A binder for this site on a nuclear transport factor 2 family protein from Hyphomicrobiales faced a mixed chemical problem. Aromatic and aliphatic side chains lay among charged ones, and beside them ran a glycine-rich loop that offered little but backbone. Nonpolar surface had to be covered without leaving polar groups short of partners.

Target sequence: MMDFWKTEERLWREGAPAYEELMTGDCIMVFGPVGILERDRIAESIRAAPRWSSVEMSDQIVREHGGKVVILAYRARAEREGGGAYDACCTSTYIREGDVWRIAHHQQSPV

Starting nanobody: DVQLQASGGGSVQAGGSLRLSCVASQNLSSSGFMGWYRQVPGSQRERVALIFSIIVLSAGSVEGRFTISRDNAKNSIYLQMNNLKPEDSAVYYCRAYYGGWYWGQGTQVTVSS

This is the structural model for those sequences.
Amino acid sequence: MMDFWKTEERLWREGAPAYEELMTGDCIMVFGPVGILERDRIAESIRAAPRWSSVEMSDQIVREHGGKVVILAYRARAEREGGGAYDACCTSTYIREGDVWRIAHHQQSPV
Amino acid sequence: DVQLQASGGGSVQAGGSLRLSCVASQNLSSSGFMGWYRQVPGSQRERVALIFSIIVLSAGSVEGRFTISRDNAKNSIYLQMNNLKPEDSAVYYCRAYYGGWYWGQGTQVTVSS
């Protein structure tokens, strides 16, 4: 089984090349105060964005369906230099495309 | 409580540039959301540009002309506005999330043709 939690951490800490590797062709992401982004807009928005220096994931739930879909739910606490913390409840959906797993959906809801 | 103070507005000729600043009363280096909105009288505030978590976005109407940035050491975000047009005239507000949502006071931008 792919280590989905290591893969999820890459979404927070790595830049656009990781997203191009990880996303399905029709990936969507939802960011509460922003709205819904589709794949090309996601890729574009990541190139300009700073990355988090650390993320701690807790309250982790995994649901697997038919060996083809994995849903993650968790609370994230992310930090940058200078202190303070960003907290969000998150979900991600991974699907199997052939022999590889890719993220089809990610959502962050700030708490 | 967080207080946000926007500044840098003013009057400029079309084609000109302005740089808006928003200073927070607290260190917001780990804030998940910081952004700029604008409002013309009688309308709702519209989103101009934002930084949220892992993404940066700009409204289509300002794409390529406005750039949002942040300076965590100064607890500040900026909006660099280039090639200004009369339709960019508005009151500009900054917004942040830090355990809750906060708005700054507005700063007026007026672009003459």
């Amino acid at each position: 089984m792919m280590d989905f939690w290591k893969t999820e951490e890459r979404l927070w800490r790595e830049g656009a090349p990781a997203y191009e590797e990880l996303m399905t062709g029709d990936c969507i992401m939802v960011f509460g105060p922003v709205g819904i982004l589709e794949r090309d807009r996601i890729a574009e928005s990541i190139r300009a964005a700073p990355r988090w220096s650390s993320v701690e994931m807790s309250d982790q739930i995994v649901r697997e369906h038919g060996g083809k879909v994995v849903i993650l739910a968790y609370r994230a606490r992310a930090e940058r230099e200078g202190g303070g913390a960003y907290d969000a409840c998150c979900t991600s959906t991974y699907i199997r495309e052939g022999d590889v797993w890719r993220i089809a959906h990610h959502q962050q809801s700030p708490v | 409580d967080v207080q946000l103070q926007a500044s840098g507005g003013g009057s400029v000729q079309a084609g000109g540039s302005l740089r808006l600043s928003c200073v927070a009363s607290q260190n917001l280096s780990s804030s998940g959301f910081m952004g700029w909105y604008r409002q013309v009288p009688g309308s709702q505030r519209e989103r101009v540009a934002l930084i949220f978590s892992i993404i940066v976005l700009s409204a289509g109407s300002v794409e390529g002309r406005f750039t949002i940035s942040r300076d965590n050491a100064k607890n500040s975000i900026y909006l660099q506005m280039n090639n200004l047009k009369p339709e960019d005239s508005a009151v500009y507000y900054c917004r942040a999330y830090y355990g809750g949502w906060y708005w700054g006071q507005g700063t007026q931008v007026t672009v003459s043709s």

Residues are numbered sequentially along each chain, not by an antibody scheme. All structures and binding effects described here came from calculation rather than experiment.

The nanobody began with CDR2 lying against the target's Phe31, Val34 and Leu37, and CDR1 along the loop at Gly82 to Gly84. It served as the first working design, the best so far, from which each candidate was made and against which it was judged.

## Candidate 1: position 53

Mutating serine 53 to asparagine was predicted to diminish binding sharply. In CDR2, Ser53 had hydrogen-bonded to the target's Trp52 and Gln108 and rested against Tyr86. The mutant could not be placed reliably on the target, suggesting that a longer amide could not replace the small hydroxyl there.

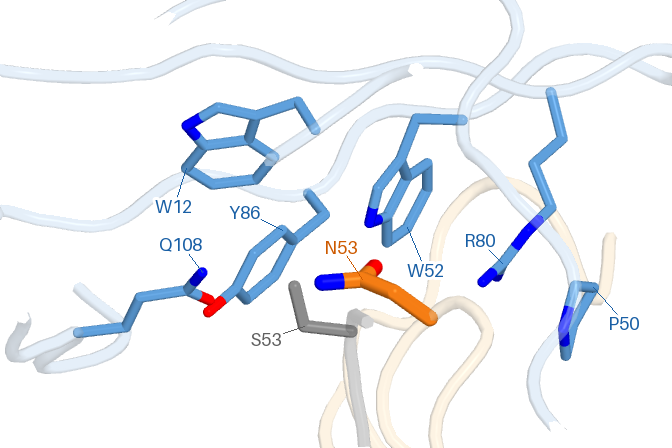
Serine 53 to asparagine, overlaid on the earlier pose near target Trp52, Tyr86 and Gln108, with the old side chain gray, the new one orange and target residues blue. Throughout, dashed lines are the polar contacts of just the one model drawn; the discussion ignores those that don't recur across predictions.

## Candidate 2: positions 29, 52 and 53

Serine 29 to proline, phenylalanine 52 to leucine and serine 53 to aspartate together scored far below the working design. No dependable complex emerged. The mutations removed a hydroxyl bonded to the target's Gly83 backbone, took an aromatic ring from the patch around its Phe31 and Pro33, and put a charge in place of the binder's Ser53. Any of these could have contributed.

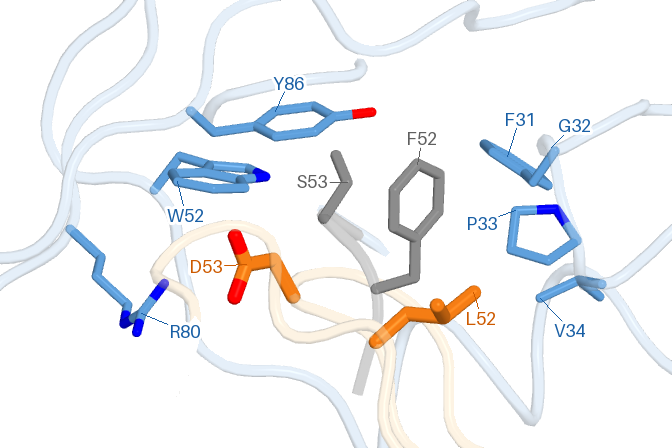
Serine 53 to aspartate and phenylalanine 52 to leucine, with target Phe31, Pro33, Trp52 and Tyr86.

## Candidate 3: positions 30, 32, 55 and 97

A candidate combining serine 30 to glycine, glycine 32 to proline, isoleucine 55 to valine and tyrosine 97 to methionine outperformed the working design in silico and replaced it. Pro32 packed against the target's Tyr86, which glycine had only grazed, while Gly30 gave up serine's packing on Gly84 and Ala85. Val55 kept the target's Phe31, Leu37 and Ser45 but lost Val34, and Met97 in CDR3 still met Pro110. The binder's Glu63 also gained a salt bridge to target Arg41. Proline may have helped by stiffening CDR1, but no mutation was tested alone.

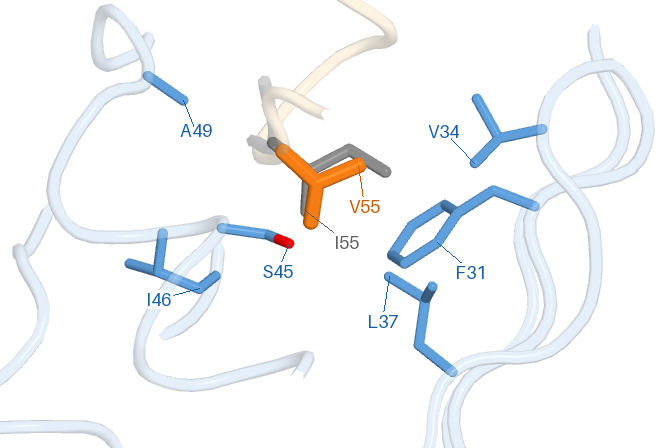
Isoleucine 55 to valine, with target Phe31, Val34, Leu37 and Ser45.

## Candidate 4: positions 29, 50, 52 and 57

The calculation strongly disfavored serine 29 to aspartate, leucine 50 to phenylalanine, phenylalanine 52 to tryptophan and leucine 57 to phenylalanine, and gave no trustworthy pose. All three CDR2 side chains had lain near the target's Val34, so enlarging them at once may have crowded it. Aspartate also lacked the hydroxyl with which Ser29 had bonded to the target's glycine loop.

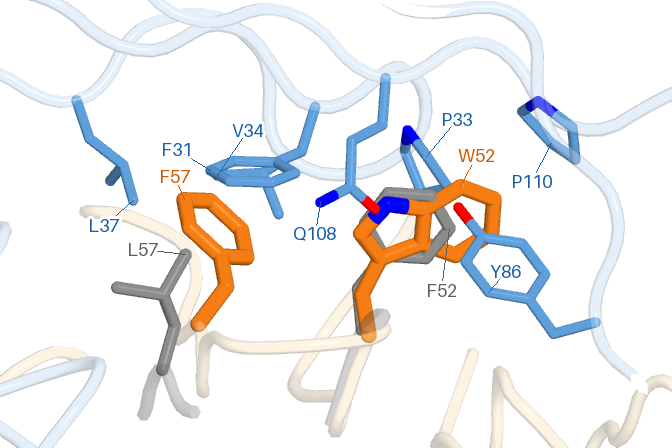
Phenylalanine 52 to tryptophan and leucine 57 to phenylalanine, with target Phe31, Pro33, Val34 and Leu37.

## Candidate 5: position 30

With glycine 30 to methionine alone, the candidate scored far below the working design. Glycine had sat lightly against the target's Trp52 and the stretch from Gly83 to Tyr86, whereas methionine brushed only Gly84. The neighboring Ser29 lost its bond to the target's Gly82 backbone. A long side chain probably kept CDR1 from settling against the loop.

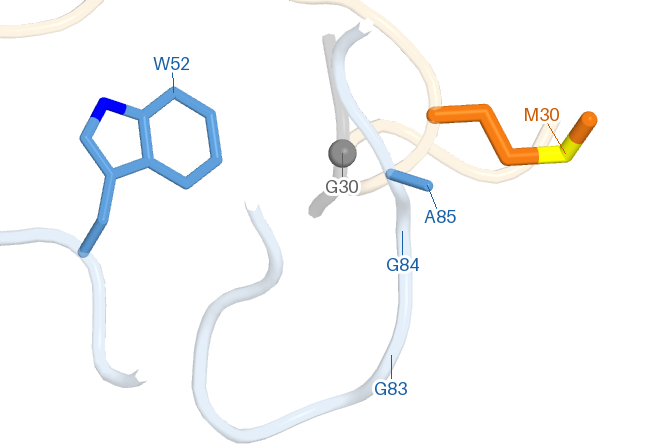
Glycine 30 to methionine, with target Trp52, Gly83, Gly84 and Ala85.

## Candidate 6: positions 56 and 57

Valine 56 to alanine and leucine 57 to isoleucine were predicted to boost binding, and both were carried forward. Ala56 kept the main-chain hydrogen bond with the target's Ser45 and the packing on Ala48 and Ala49, so a methyl group appeared sufficient. Ile57 retained the target's Val34 and Leu37, but both it and the binder's Ser58 lost contact with Arg41. The contacts did not explain the gain.

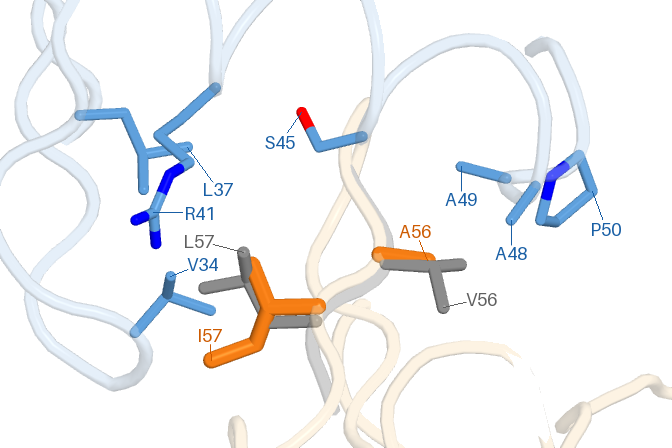
Valine 56 to alanine and leucine 57 to isoleucine, with target Val34, Leu37, Ser45, Ala48 and Ala49.

## Candidate 7: positions 30, 31, 54 and 57

Glycine 30 to aspartate, serine 31 to aspartate, isoleucine 54 to threonine and isoleucine 57 to lysine underperformed badly in silico, leaving the binding mode unresolved. Ile54 had nestled among the target's Trp12, Tyr19, Phe31 and Ile46, and Ile57 against Val34 and Leu37. Polar replacements were likely poor partners for those surfaces, though the new CDR1 charges may also have mattered.

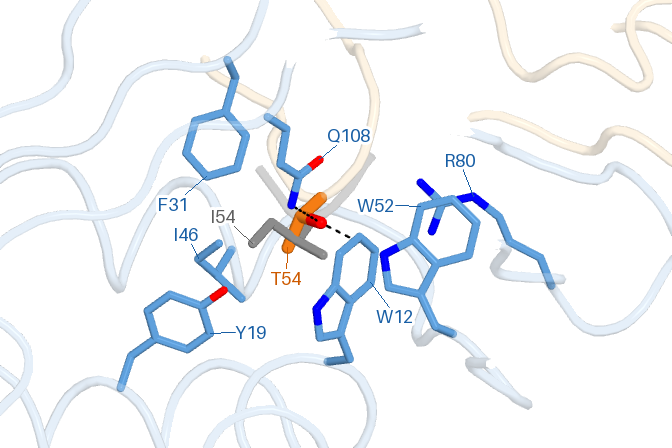
Isoleucine 54 to threonine, with target Trp12, Tyr19, Phe31 and Ile46.

## Candidate 8: position 51

The calculation favored isoleucine 51 to glutamate, which joined the working design. Both side chains packed against the target's Pro50, and no new salt bridge appeared. Nearby, the binder's Leu50 took over contact with target Val34 from Phe52. This CDR2 position evidently accepted a charge, but the contacts left the reason for the improvement unclear.

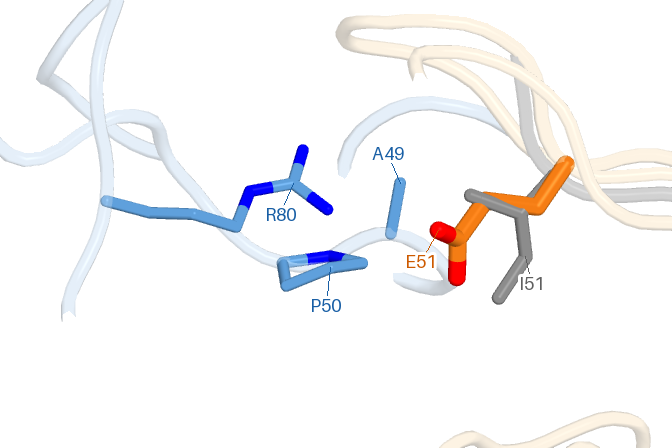
Isoleucine 51 to glutamate, with target Ala49, Pro50 and Arg80.

## Candidate 9: positions 29, 30, 52 and 57

Serine 29 to asparagine, glycine 30 to lysine, phenylalanine 52 to tryptophan and isoleucine 57 to glutamine were predicted to diminish binding greatly. No credible complex was obtained. The set again lengthened residue 30 beside the target's glycine loop, enlarged the ring against its Phe31 and Pro33, and made the partner of its Val34 polar. These effects could not be separated.

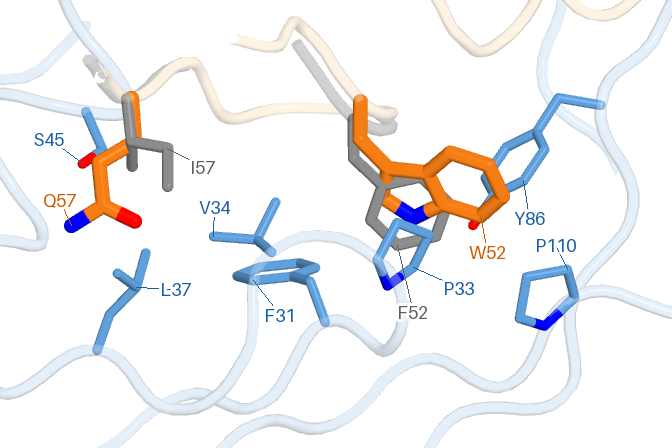
Phenylalanine 52 to tryptophan and isoleucine 57 to glutamine, with target Phe31, Pro33, Val34 and Leu37.

## Candidate 10: positions 50 and 52

Paired mutations of leucine 50 to histidine and phenylalanine 52 to methionine scored well below the working design. Yet His50 still met the target's Val34, and Met52 kept Phe31, Pro33 and Pro110 while adding Val34. The contacts alone did not account for the large loss. A flexible chain may have matched those rings less well than a flat phenyl, or histidine may have been too polar.

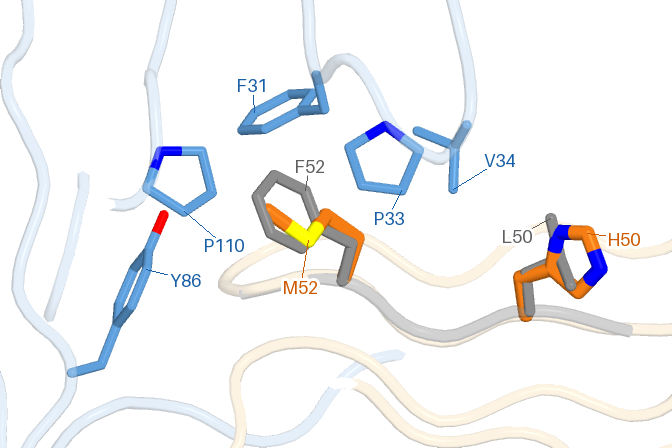
Phenylalanine 52 to methionine and leucine 50 to histidine, with target Phe31, Pro33, Val34 and Pro110.

## Candidate 11: positions 27, 29 and 34

Three CDR1 mutations, asparagine 27 to histidine, serine 29 to glycine and methionine 34 to valine, scored above the working design and were kept. His27 preserved the hydrogen bond to the target's Gly82 backbone and added packing on Gly82 and Gly83. Gly29 traded serine's contacts with Gly82 for a main-chain bond to target Arg80, and the framework's Asn72 gained a bond to the backbone of target Glu81. Residue 34 made no lasting contact in either form. Together, the mutations seemed to fit CDR1 more closely to the loop.

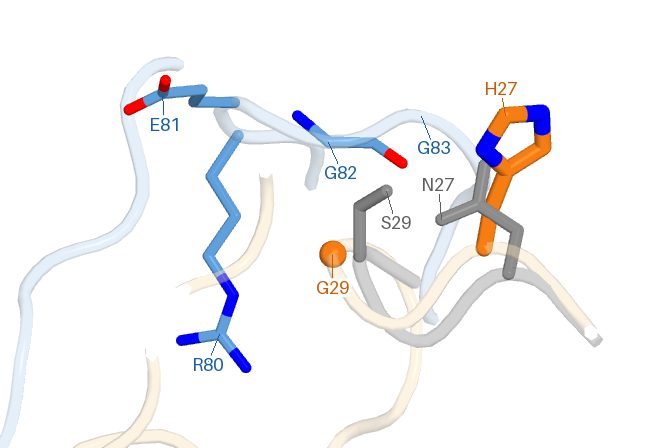
Serine 29 to glycine and asparagine 27 to histidine, with target Arg80, Glu81, Gly82 and Gly83.

## Candidate 12: positions 30 and 32

Glycine 30 to leucine with proline 32 to phenylalanine underperformed in silico. Phe32 reached the target's Pro110 as well as Tyr86, but Leu30 lost glycine's main-chain bond with target Gly83. The binder's Gly29 and Ser31 also lost their bonds to target Arg80. The added packing apparently did not repay the disrupted hydrogen bonding.

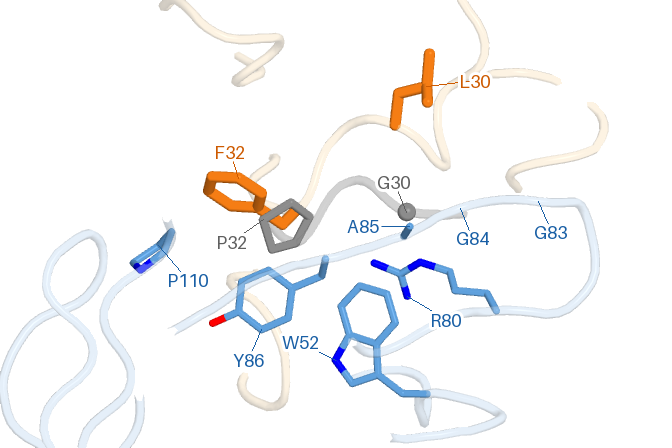
Proline 32 to phenylalanine and glycine 30 to leucine, with target Arg80, Gly83, Tyr86 and Pro110.

## Candidate 13: positions 28, 29, 50 and 53

Leucine 28 to arginine, glycine 29 to aspartate, leucine 50 to tryptophan and serine 53 to alanine were heavily disfavored by the calculation, which settled on no reliable pose. Alanine could not supply the hydroxyl that had bonded to the target's Trp52 and Gln108. New charges beside its glycine loop and extra bulk at its Val34 were also possible causes.

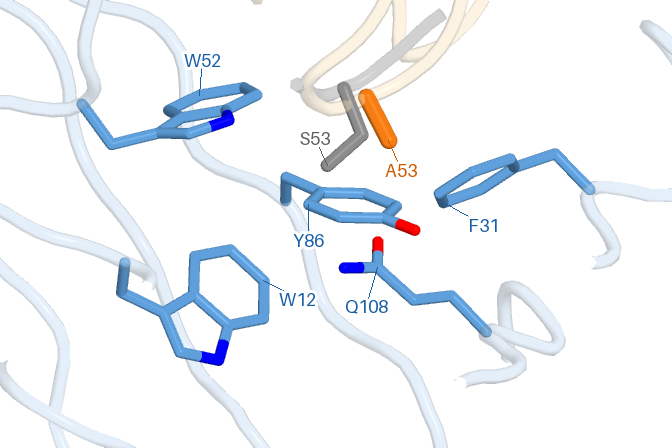
Serine 53 to alanine, with target Trp52, Tyr86 and Gln108.

## Candidate 14: positions 33, 53, 54 and 55

The combination of phenylalanine 33 to serine, serine 53 to alanine, isoleucine 54 to valine and valine 55 to lysine scored far below the working design. Its placement was uncertain. Besides the Ser53 hydroxyl, it gave up the ring that had covered the target's Pro33. It also put a charge where Val55 had met the target's Phe31, Leu37 and Ile46, probably a costly exchange.

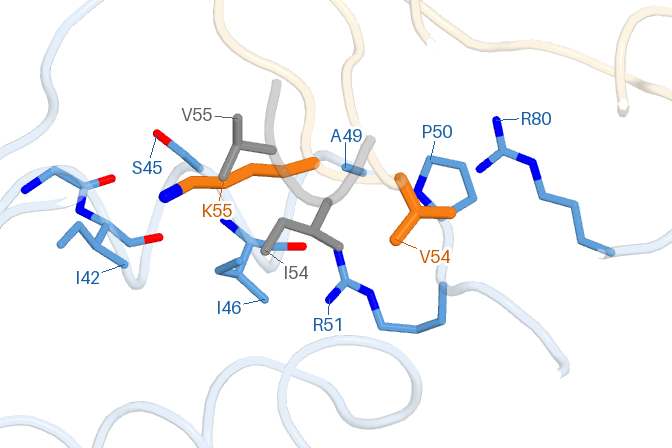
Isoleucine 54 to valine and valine 55 to lysine, overlaid on the earlier pose near target Ser45, Ile46 and Arg51.

## Candidate 15: positions 28, 32 and 53

A steep drop in binding was predicted for leucine 28 to glutamate, proline 32 to valine and serine 53 to histidine, again without a convincing pose. Leu28 had hardly touched the target, but Pro32 and Ser53 had both rested on its Tyr86. Histidine may have been too large for the serine's niche, although it was not tested separately.

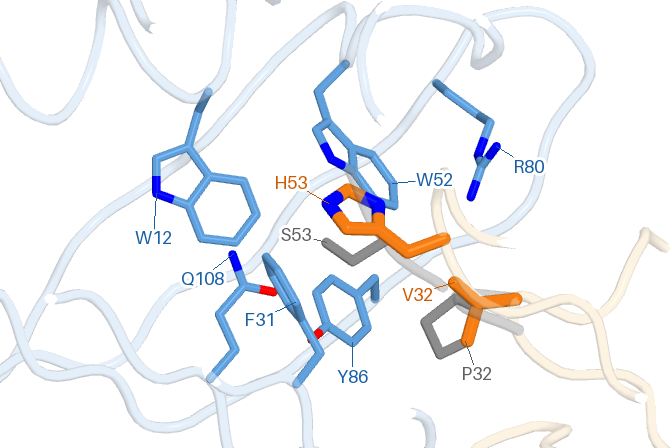
Serine 53 to histidine and proline 32 to valine, with target Trp52, Tyr86 and Gln108.

## Candidate 16: positions 54 and 58

Isoleucine 54 to valine with serine 58 to asparagine scored about level with the working design and was not adopted. Val54 lost the target's Tyr19 but kept Phe31, Ile46 and Arg51, while Asn58 made a main-chain bond to target Arg41. A slightly smaller nonpolar residue seemed tolerable at position 54, unless the second mutation masked its cost.

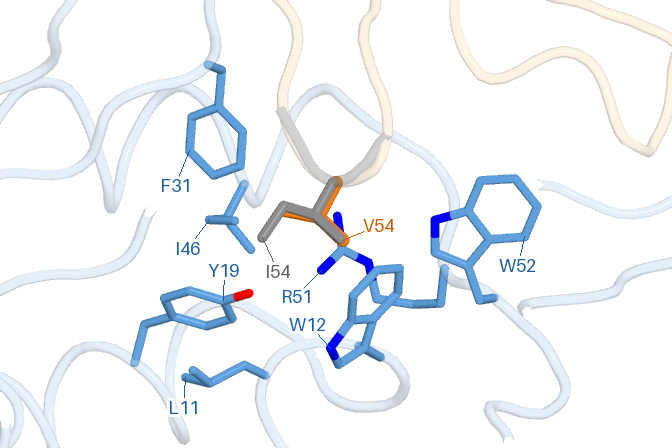
Isoleucine 54 to valine, with target Tyr19, Phe31, Ile46 and Arg51.

## Candidate 17: positions 33 and 56

Phenylalanine 33 to tryptophan and alanine 56 to aspartate underperformed by a wide margin in silico. Trp33 still lay on the target's Pro33, and Asp56 kept its main-chain pairing with Ser45. However, a carboxylate now faced the target's Ala48 and Ala49, which offered no compensating charge, and the binder's Ser53 lost its main-chain bond to target Trp52. Either the charge or the larger ring could have been responsible.

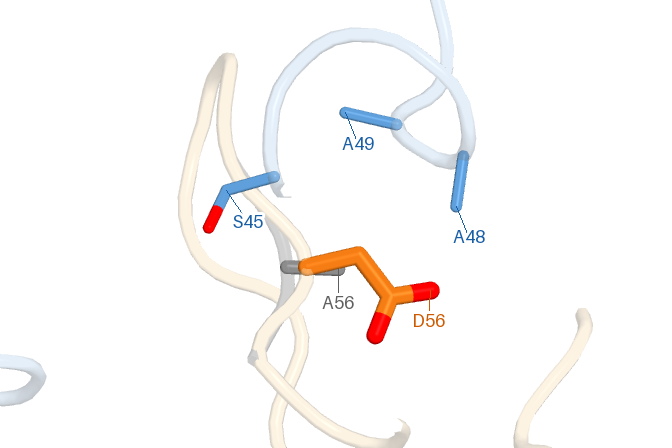
Alanine 56 to aspartate, with target Ser45, Ala48 and Ala49.

## What the site asked of a binder

Candidate 11 was the best design overall and scored far above the starting nanobody. It accumulated the mutations of candidates 3, 6, 8 and 11.

Its sequence: DVQLQASGGGSVQAGGSLRLSCVASQHLGGSPFVGWYRQVPGSQRERVALEFSIVAISAGSVEGRFTISRDNAKNSIYLQMNNLKPEDSAVYYCRAMYGGWYWGQGTQVTVSS

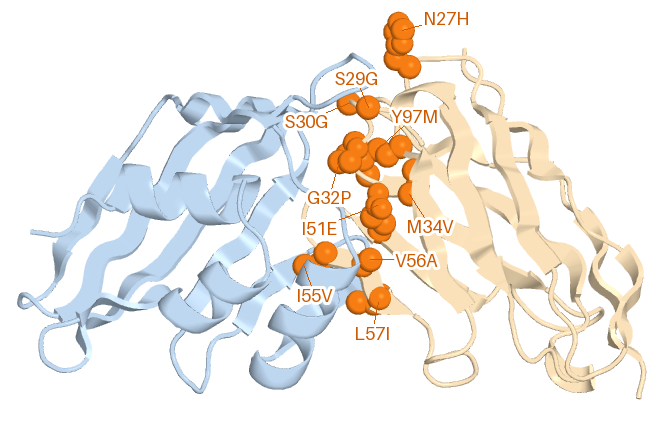
The final complex, with the target pale blue, the binder pale orange and side chains that differ from the start as orange spheres.

The predictions favored an interface centered on CDR2. Phe52 laid a phenyl ring against the target's Phe31, Pro33 and Pro110, and Ser53 offered a small hydroxyl to Trp52 and Gln108. Branched aliphatic residues at binder positions 50, 54, 55 and 57 covered the nonpolar surface around the target's Phe31, Val34, Leu37 and Ile46. Small, neutral Ala56 paired its backbone with target Ser45, while glutamate was preferred to isoleucine at position 51.

In CDR1, the calculations favored a close approach to the target's Arg80 to Gly83 loop, with histidine at 27 and glycines at 29 and 30 supplying hydrogen bonds. The binder's Pro32 and Phe33 covered target Tyr86 and Pro33, respectively.

The clearest things to avoid, each disfavored as a single mutation, were asparagine at 53 and methionine at 30. Evidence from combined mutations also argued against other replacements at those positions, against replacing Phe52, and against charged or strongly polar side chains at 54 to 57.